# A helical minibinder against serine acetyltransferase

The target was a serine acetyltransferase from the Terrabacteria group, or possibly one domain of it, and the binder was a 70-residue minibinder. All structures and changes in binding described here were computed, not measured.

Target sequence: MFMVLAYRLLDEENKKLVDADATRYTKWDKTEKLSRAGVVRKALKYKEFRSVILFRLRKGGRLARIFGRLGSLFYPTYKSIELGGEIGGGIYVSHSFSAVYAMAGKNLRIGPGVVVGRVGKYFPHIGDNVYLAANSTVIGNVKIGNNVIVGAGSVVTKDIPDNSVVVGNPARVIREIREDDFTELM

Starting design: GPEKERLLAILEDEKMRLARQAMRVADRLIPAQDGGENNPEVQRDYELAERLVPEGEVVAEKIEAVLEAN

Predicted starting complex, target first:
Amino acid sequence: MFMVLAYRLLDEENKKLVDADATRYTKWDKTEKLSRAGVVRKALKYKEFRSVILFRLRKGGRLARIFGRLGSLFYPTYKSIELGGEIGGGIYVSHSFSAVYAMAGKNLRIGPGVVVGRVGKYFPHIGDNVYLAANSTVIGNVKIGNNVIVGAGSVVTKDIPDNSVVVGNPARVIREIREDDFTELM
Amino acid sequence: GPEKERLLAILEDEKMRLARQAMRVADRLIPAQDGGENNPEVQRDYELAERLVPEGEVVAEKIEAVLEAN
């Protein structure tokens, strides 16, 4: 089974990242302990998680990179989710048709149709606990802080401070993060 | 139609043979990842695995072409 092999090919650093990624697919089952079998079961269930695992394989050693590229033979629909740059553990991709090229921290959440585009060789920088909601866009050499919600359909072209909710095109801060927003960020 | 379905089945079989070959190579290479760099058998397995990528891409492209054909 390809996902069993994919998990075995992860080096220790990327295995830690994938284990953190897997926790984003257990939001309502808090009693499940992480194990190799548990992570593989989630990869079999969630196609978006499979795309994340393939991205992490392409960051590994020679054998892992080879098999990260072979993933398109087994799961051709993964072309609808593009990931690039350096992305911390706990990324959650809830749906398809997103392209995210970023230098990002932990617990990034990506809604459907999200575009994060680099300019030349420069990726946008995104902090920890950021939610990019449906059809949002981040363009250019921008820095998004920690604990940020980018509202659906918003276009980010300037830096966003920590603890912000932004909406619009161009995106503007409409309020600070509240305690009840952390459900969206997790 | 029936002709399209038969061609896709043939191509899918080719894809699965390549996938099984890649998995067998990976099973040999996983225990050798450290310290096998100068071993000729390990290097041949790496070269085989690397050749399987473009072969698989060709098969995948053929499948896409058949799915898009009228």

In the starting model, two binder helices lay against a largely hydrophobic, helical surface. Along the first, Lys15, Ala19, Ala22, Met23 and Ala26 covered a patch formed by target Leu5, Phe67, Leu73 and Phe74. Binder Asp27 made a salt bridge with target Arg8, and binder Ile30 rested against that arginine and its neighbour Leu9. Binder Leu29, with Gln33 in the following loop, met target Leu63.

From the binder's second helix, Tyr46, Ala49 and Val53 lay along target Arg62, Leu63, Ile66 and Leu70. Binder Glu50 paired with target Arg62 and also leaned on target Ile66.

## Tyrosine in place of Met23, methionine in place of Ile30

The binder was altered by tyrosine in place of Met23 and methionine in place of Ile30, and its predicted grip stayed much as it was. In the first helix, Tyr23 kept methionine's contact with target Leu5 but lost target Phe74. Met30 lay against target Arg8 and Leu9, as isoleucine had. Neither side chain found a new partner, and the starting design remained the current lead.

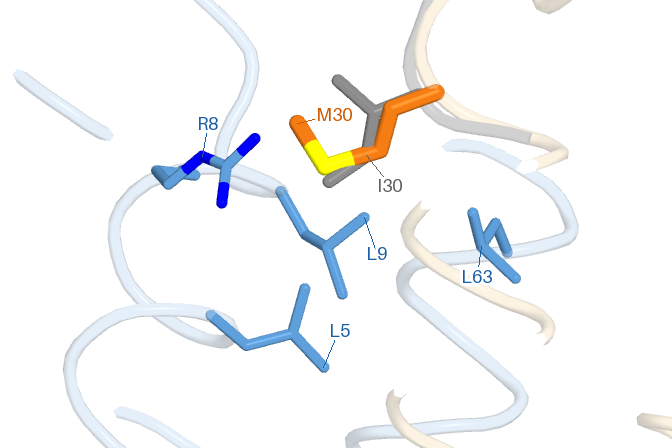
Methionine (orange) in place of binder Ile30 (gray), with target Leu5, Arg8, Leu9 and Leu63 in blue. These views use one predicted model apiece and draw its polar contacts as dashes; the text goes by what most predictions agree on, which may be fewer bonds.

## Leucine in place of Lys15, lysine in place of Glu64

When introduced together, leucine in place of Lys15 and lysine in place of Glu64 impaired predicted binding. Lys15 had rested on target Leu73, whereas Glu64, in the second helix, had no stable partner. Leucine might seem a natural match for another leucine, but the variant could not be placed reliably on the target, and the loss could not be assigned to either mutation.

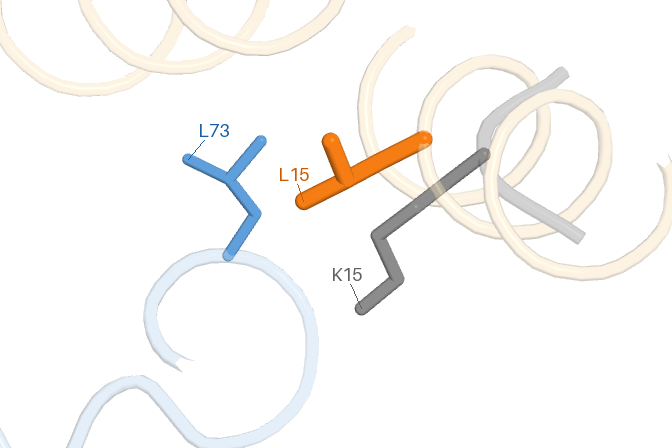
Leucine in place of binder Lys15, with target Leu73.

## Tyrosine in place of Glu50, valine in place of Glu57

The variant with tyrosine in place of Glu50 and valine in place of Glu57 was predicted to be a far weaker binder than the current lead. Both mutations removed negative charge from the second helix, where Glu50 had paired with target Arg62 and Glu57 had grazed target Leu73. Loss of the salt bridge was a plausible cause, although the pose was uncertain and neither mutation was tested alone.

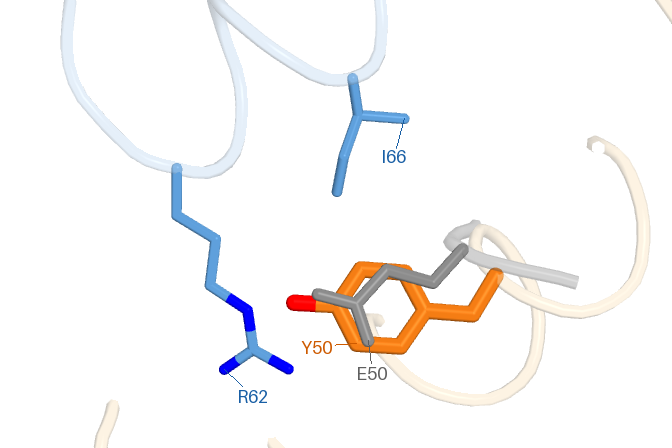
Tyrosine in place of binder Glu50, laid onto the earlier design's pose, with target Arg62 and Ile66.

## Valine in place of Ile30

With valine in place of Ile30, computed binding went up. Near the end of the first helix, isoleucine had pressed against target Arg8 and Leu9. Valine, one carbon smaller, only brushed these residues and target Leu5 and Leu63. The smaller branched side chain may have let the helix settle more comfortably. This variant became the current lead.

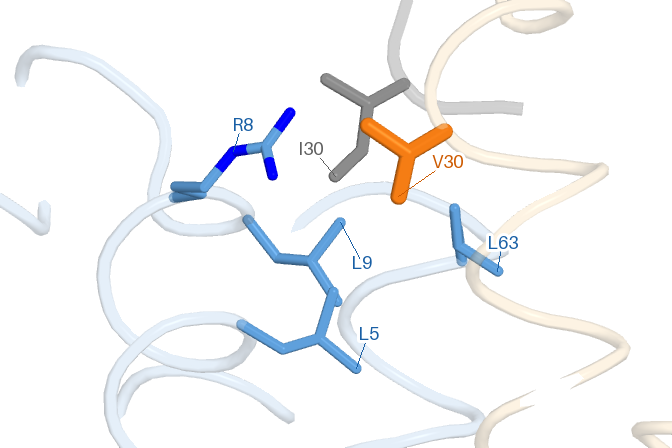
Valine in place of binder Ile30, with target Leu5, Arg8, Leu9 and Leu63.

## Asparagine in place of Leu18

Carrying asparagine in place of Leu18, the binder was greatly impaired in predicted binding. In the current lead, this first-helix leucine lay against target Leu73, but the variant had no trustworthy pose. Asparagine is polar and a poor helix former, so it may have undermined both the hydrophobic contact and the helix presenting it. Leu18 was retained.

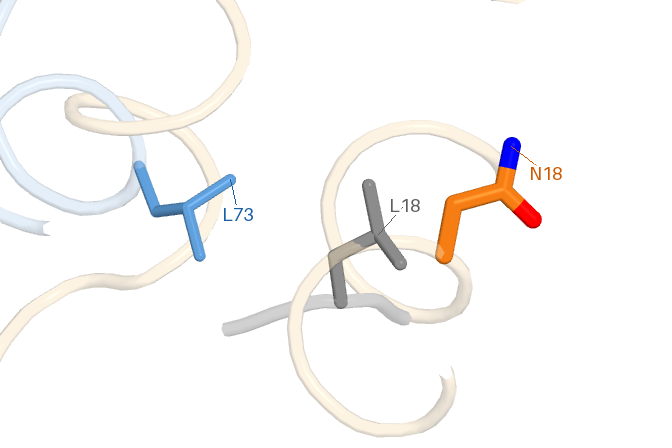
Asparagine in place of binder Leu18, laid onto the earlier design's pose, with target Leu73.

## Glutamate in place of Gln43, isoleucine in place of Val53

Against the current lead, glutamate in place of Gln43 and isoleucine in place of Val53 were predicted to make a better binder. At position 43, a hydrogen bond to target Arg62 became a salt bridge. Farther along the second helix, Ile53 kept valine's contacts with target Arg69 and Leu70 and also reached target Ile66. Charge pairing, fuller hydrophobic packing or both could have helped, and both mutations were carried forward.

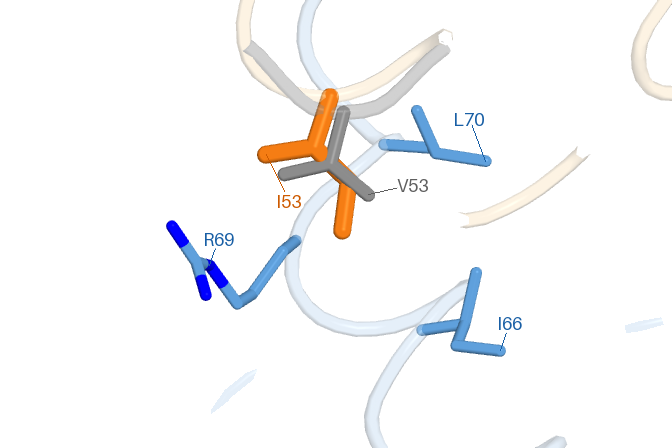
Isoleucine in place of binder Val53, with target Ile66, Arg69 and Leu70.

## Phenylalanine in place of Met23

The binder was altered by phenylalanine in place of Met23, and its modelled grip loosened sharply. The ring kept the contacts with target Leu5 and Phe74 and added target Phe2, so the contacts alone did not explain the loss. Flexible methionine may have fitted this site better. Ring size was not a sufficient explanation, however, since tyrosine had been tolerated in an earlier design alongside Met30. Met23 stayed.

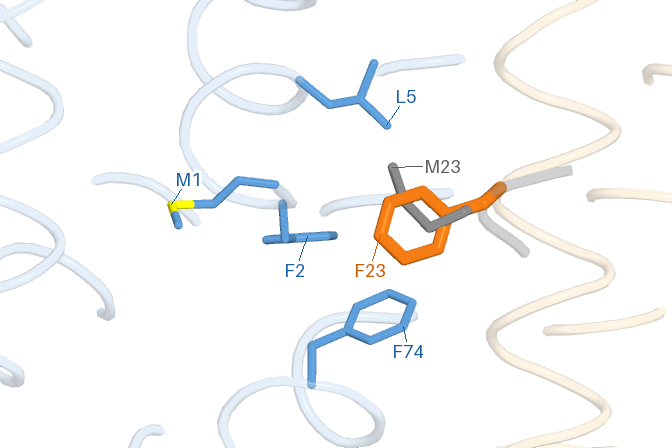
Phenylalanine in place of binder Met23, with target Met1, Phe2, Leu5 and Phe74.

## Asparagine in place of Gln33, valine in place of Ile53

When introduced into the current lead, asparagine in place of Gln33 and valine in place of Ile53 weakened predicted binding. The shorter loop residue still reached target Leu63, while Val53 lost touch with target Ile66. That lost packing was a possible cause, but the loop mutation could not be excluded.

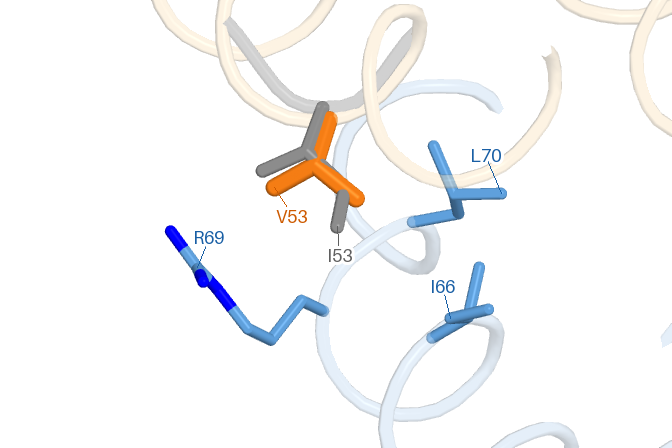
Valine in place of binder Ile53, with target Ile66, Arg69 and Leu70.

## Asparagine in place of Arg20, valine in place of Ile53

The variant with asparagine in place of Arg20 and valine in place of Ile53 differed little from the current lead in computed binding. Neither side chain at position 20, in the first helix, made lasting contact with the target. Val53 again lost target Ile66, which suggested that giving up this contact was not always costly. Neither mutation was kept.

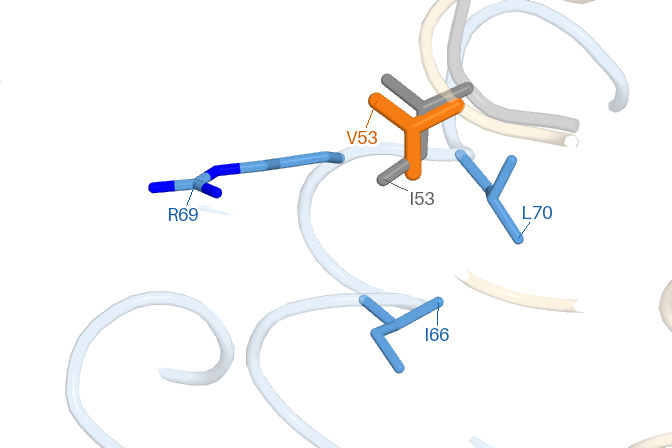
Valine in place of binder Ile53, beside target Ile66, Arg69 and Leu70.

## Glutamine in place of Glu5, proline in place of Asp13

With glutamine in place of Glu5 and proline in place of Asp13, predicted binding stayed about level. Neither first-helix position engaged the target steadily before or after, although binder Ala60 gained a contact with target Ser72. Proline often disrupts helices, but the pair carried no evident penalty here. The current lead was retained.

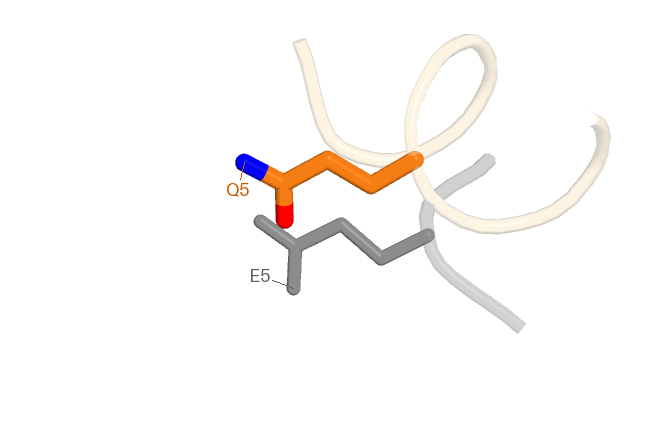
Glutamine in place of binder Glu5, with no target residue near enough to be drawn.

## Proline in place of Glu43

Carrying proline in place of Glu43, the binder was impaired in modelled binding. The salt bridge from this position to target Arg62 disappeared. Binder Ala22 also parted from target Phe67, and binder Ala49 from target Ile66. Besides removing a charge, proline may have disturbed the second helix enough to change how the binder sat.

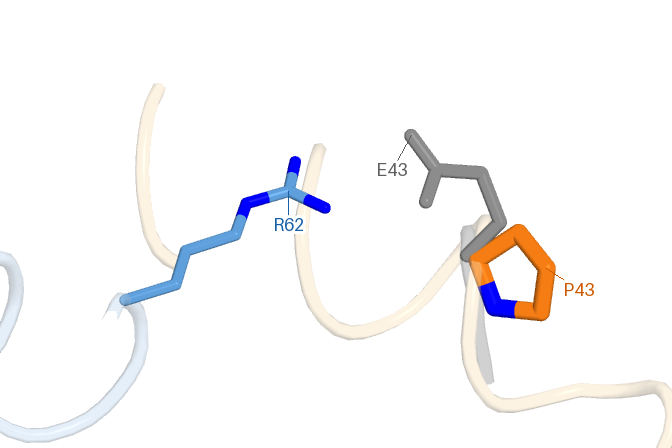
Proline in place of binder Glu43, with target Arg62.

## Leucine in place of Asp27, glutamine in place of Glu64

Against the current lead, leucine in place of Asp27 and glutamine in place of Glu64 were predicted to give a better binder. Neither acidic residue had a stable partner by then, as Asp27 no longer paired with target Arg8. Their neutral replacements made only light contact, Leu27 with target Leu5 and Gln64 with target Tyr78.

The pose shifted, however. Binder Lys15 gained a hydrogen bond to the backbone of target Leu73, and binder Met16 and Arg20 closed against target Phe74. In exchange, binder Leu18, Ala22 and Met23 left target Leu73, Phe67 and Leu5, respectively. The gain may have come from this reseating, though neither mutation could be credited alone. Both passed into the current lead.

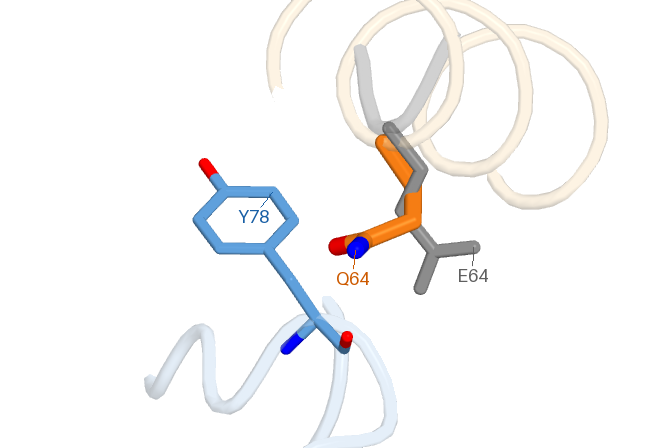
Glutamine in place of binder Glu64, with target Tyr78 and the old binder laid onto the new pose.

## Alanine in place of Leu29, methionine in place of Ile63

The binder was altered by alanine in place of Leu29 and methionine in place of Ile63, which loosened its predicted grip. Leu29 had covered target Leu63 from the first helix, a contact that the short alanine did not maintain. Binder position 63 had no consistent partner in either form, so lost hydrophobic packing at position 29 was the likelier cause.

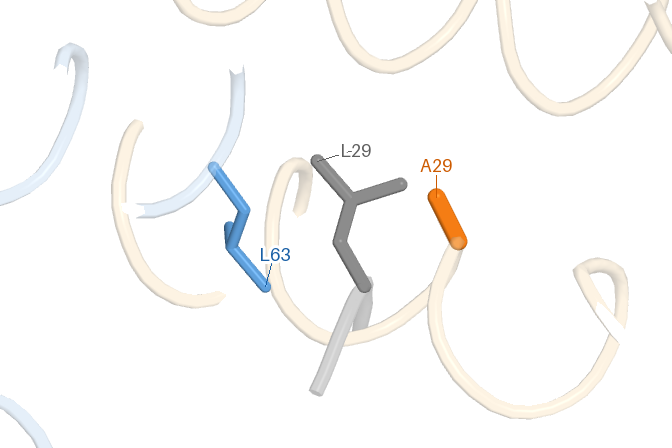
Alanine in place of binder Leu29, with target Leu63.

## Valine in place of Ile53

When introduced alone, valine in place of Ile53 severely impaired predicted binding. Valine still met target Ile66, Arg69 and Leu70, and binder Met23 gained target Met1. However, binder Lys15 lost its hydrogen bond to the target backbone, and binder Met16 and Arg20 left target Phe74. Isoleucine's extra bulk may have supported the shifted pose, a role it would not have had in earlier variants.

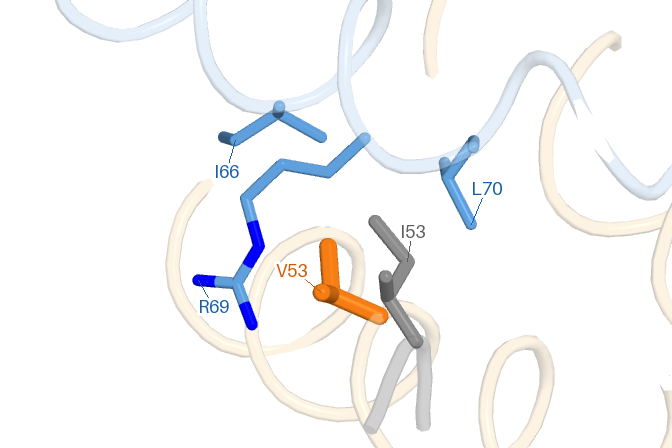
Valine in place of binder Ile53, with target Ile66, Arg69 and Leu70.

## Asparagine in place of Arg20

The variant with asparagine in place of Arg20 was predicted to bind about as well as the current lead. Asparagine lay against target Phe74 as arginine had, suggesting that this contact needed neither a positive charge nor a long side chain. Arg20 was kept.

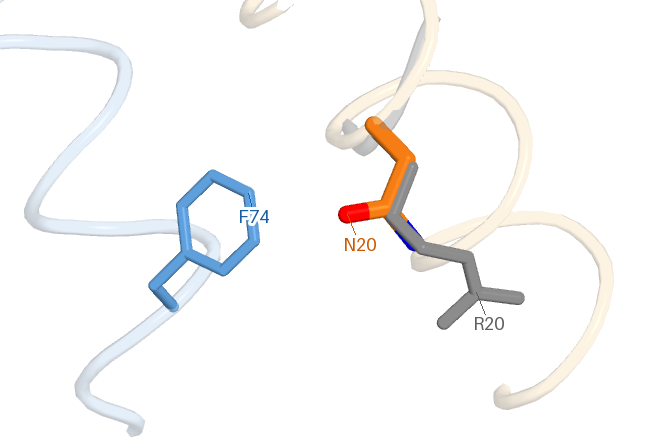
Asparagine in place of binder Arg20, with target Phe74.

## Valine in place of Ile53, aspartate in place of Glu61

With valine in place of Ile53 and aspartate in place of Glu61, computed binding stayed roughly where it was. Val53 lost target Ile66. Farther along the second helix, Asp61 formed a salt bridge with Lys79, a target loop residue that glutamate had only grazed. Since valine alone had been very costly in the same lead, aspartate appeared to compensate, perhaps through this charge pair. The current lead stood.

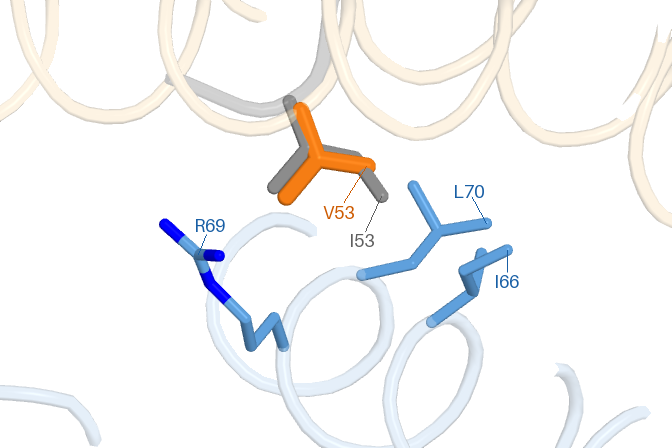
Valine in place of binder Ile53, near target Ile66, Arg69 and Leu70.

## The final design and the target's preferences

The best design carried leucine in place of Asp27, valine in place of Ile30, glutamate in place of Gln43, isoleucine in place of Val53 and glutamine in place of Glu64. It was predicted to bind far better than the starting design, and its interface was modelled with confidence.

Final design: GPEKERLLAILEDEKMRLARQAMRVALRLVPAQDGGENNPEVERDYELAERLIPEGEVVAEKIQAVLEAN

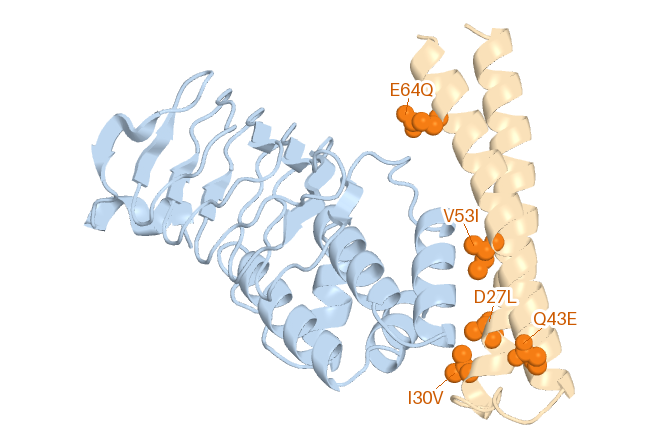
The final complex, with the target pale blue, the binder pale orange and the side chains that differ from the start as orange spheres.

The predictions favored a largely hydrophobic face on the binder's first helix. Flexible Met23 lay among target Phe2, Leu70 and Phe74, while small Ala26 and compact Val30 met target Phe67, and Leu29 covered target Leu63. Binder Lys15, Met16, Ala19 and Arg20 gathered around target Leu73 and Phe74, with the lysine hydrogen-bonded to the backbone. Neutral residues at binder positions 27 and 64 were favored as a pair.

On the second helix, the predictions favored acidic residues flanking a hydrophobic centre. Binder Glu43 and Glu50 paired with target Arg62, and Glu57 with target Arg69. Binder Tyr46, Ala49 and Ile53 surrounded target Ile66, and isoleucine was the safer choice at position 53, where valine was tolerated only in some combinations.

The predictions argued against asparagine at binder position 18, phenylalanine at 23 and proline at 43. Less directly, because the mutations came in pairs, they discouraged shortening binder Leu29, replacing Lys15 or removing the charges of Glu50 and Glu57.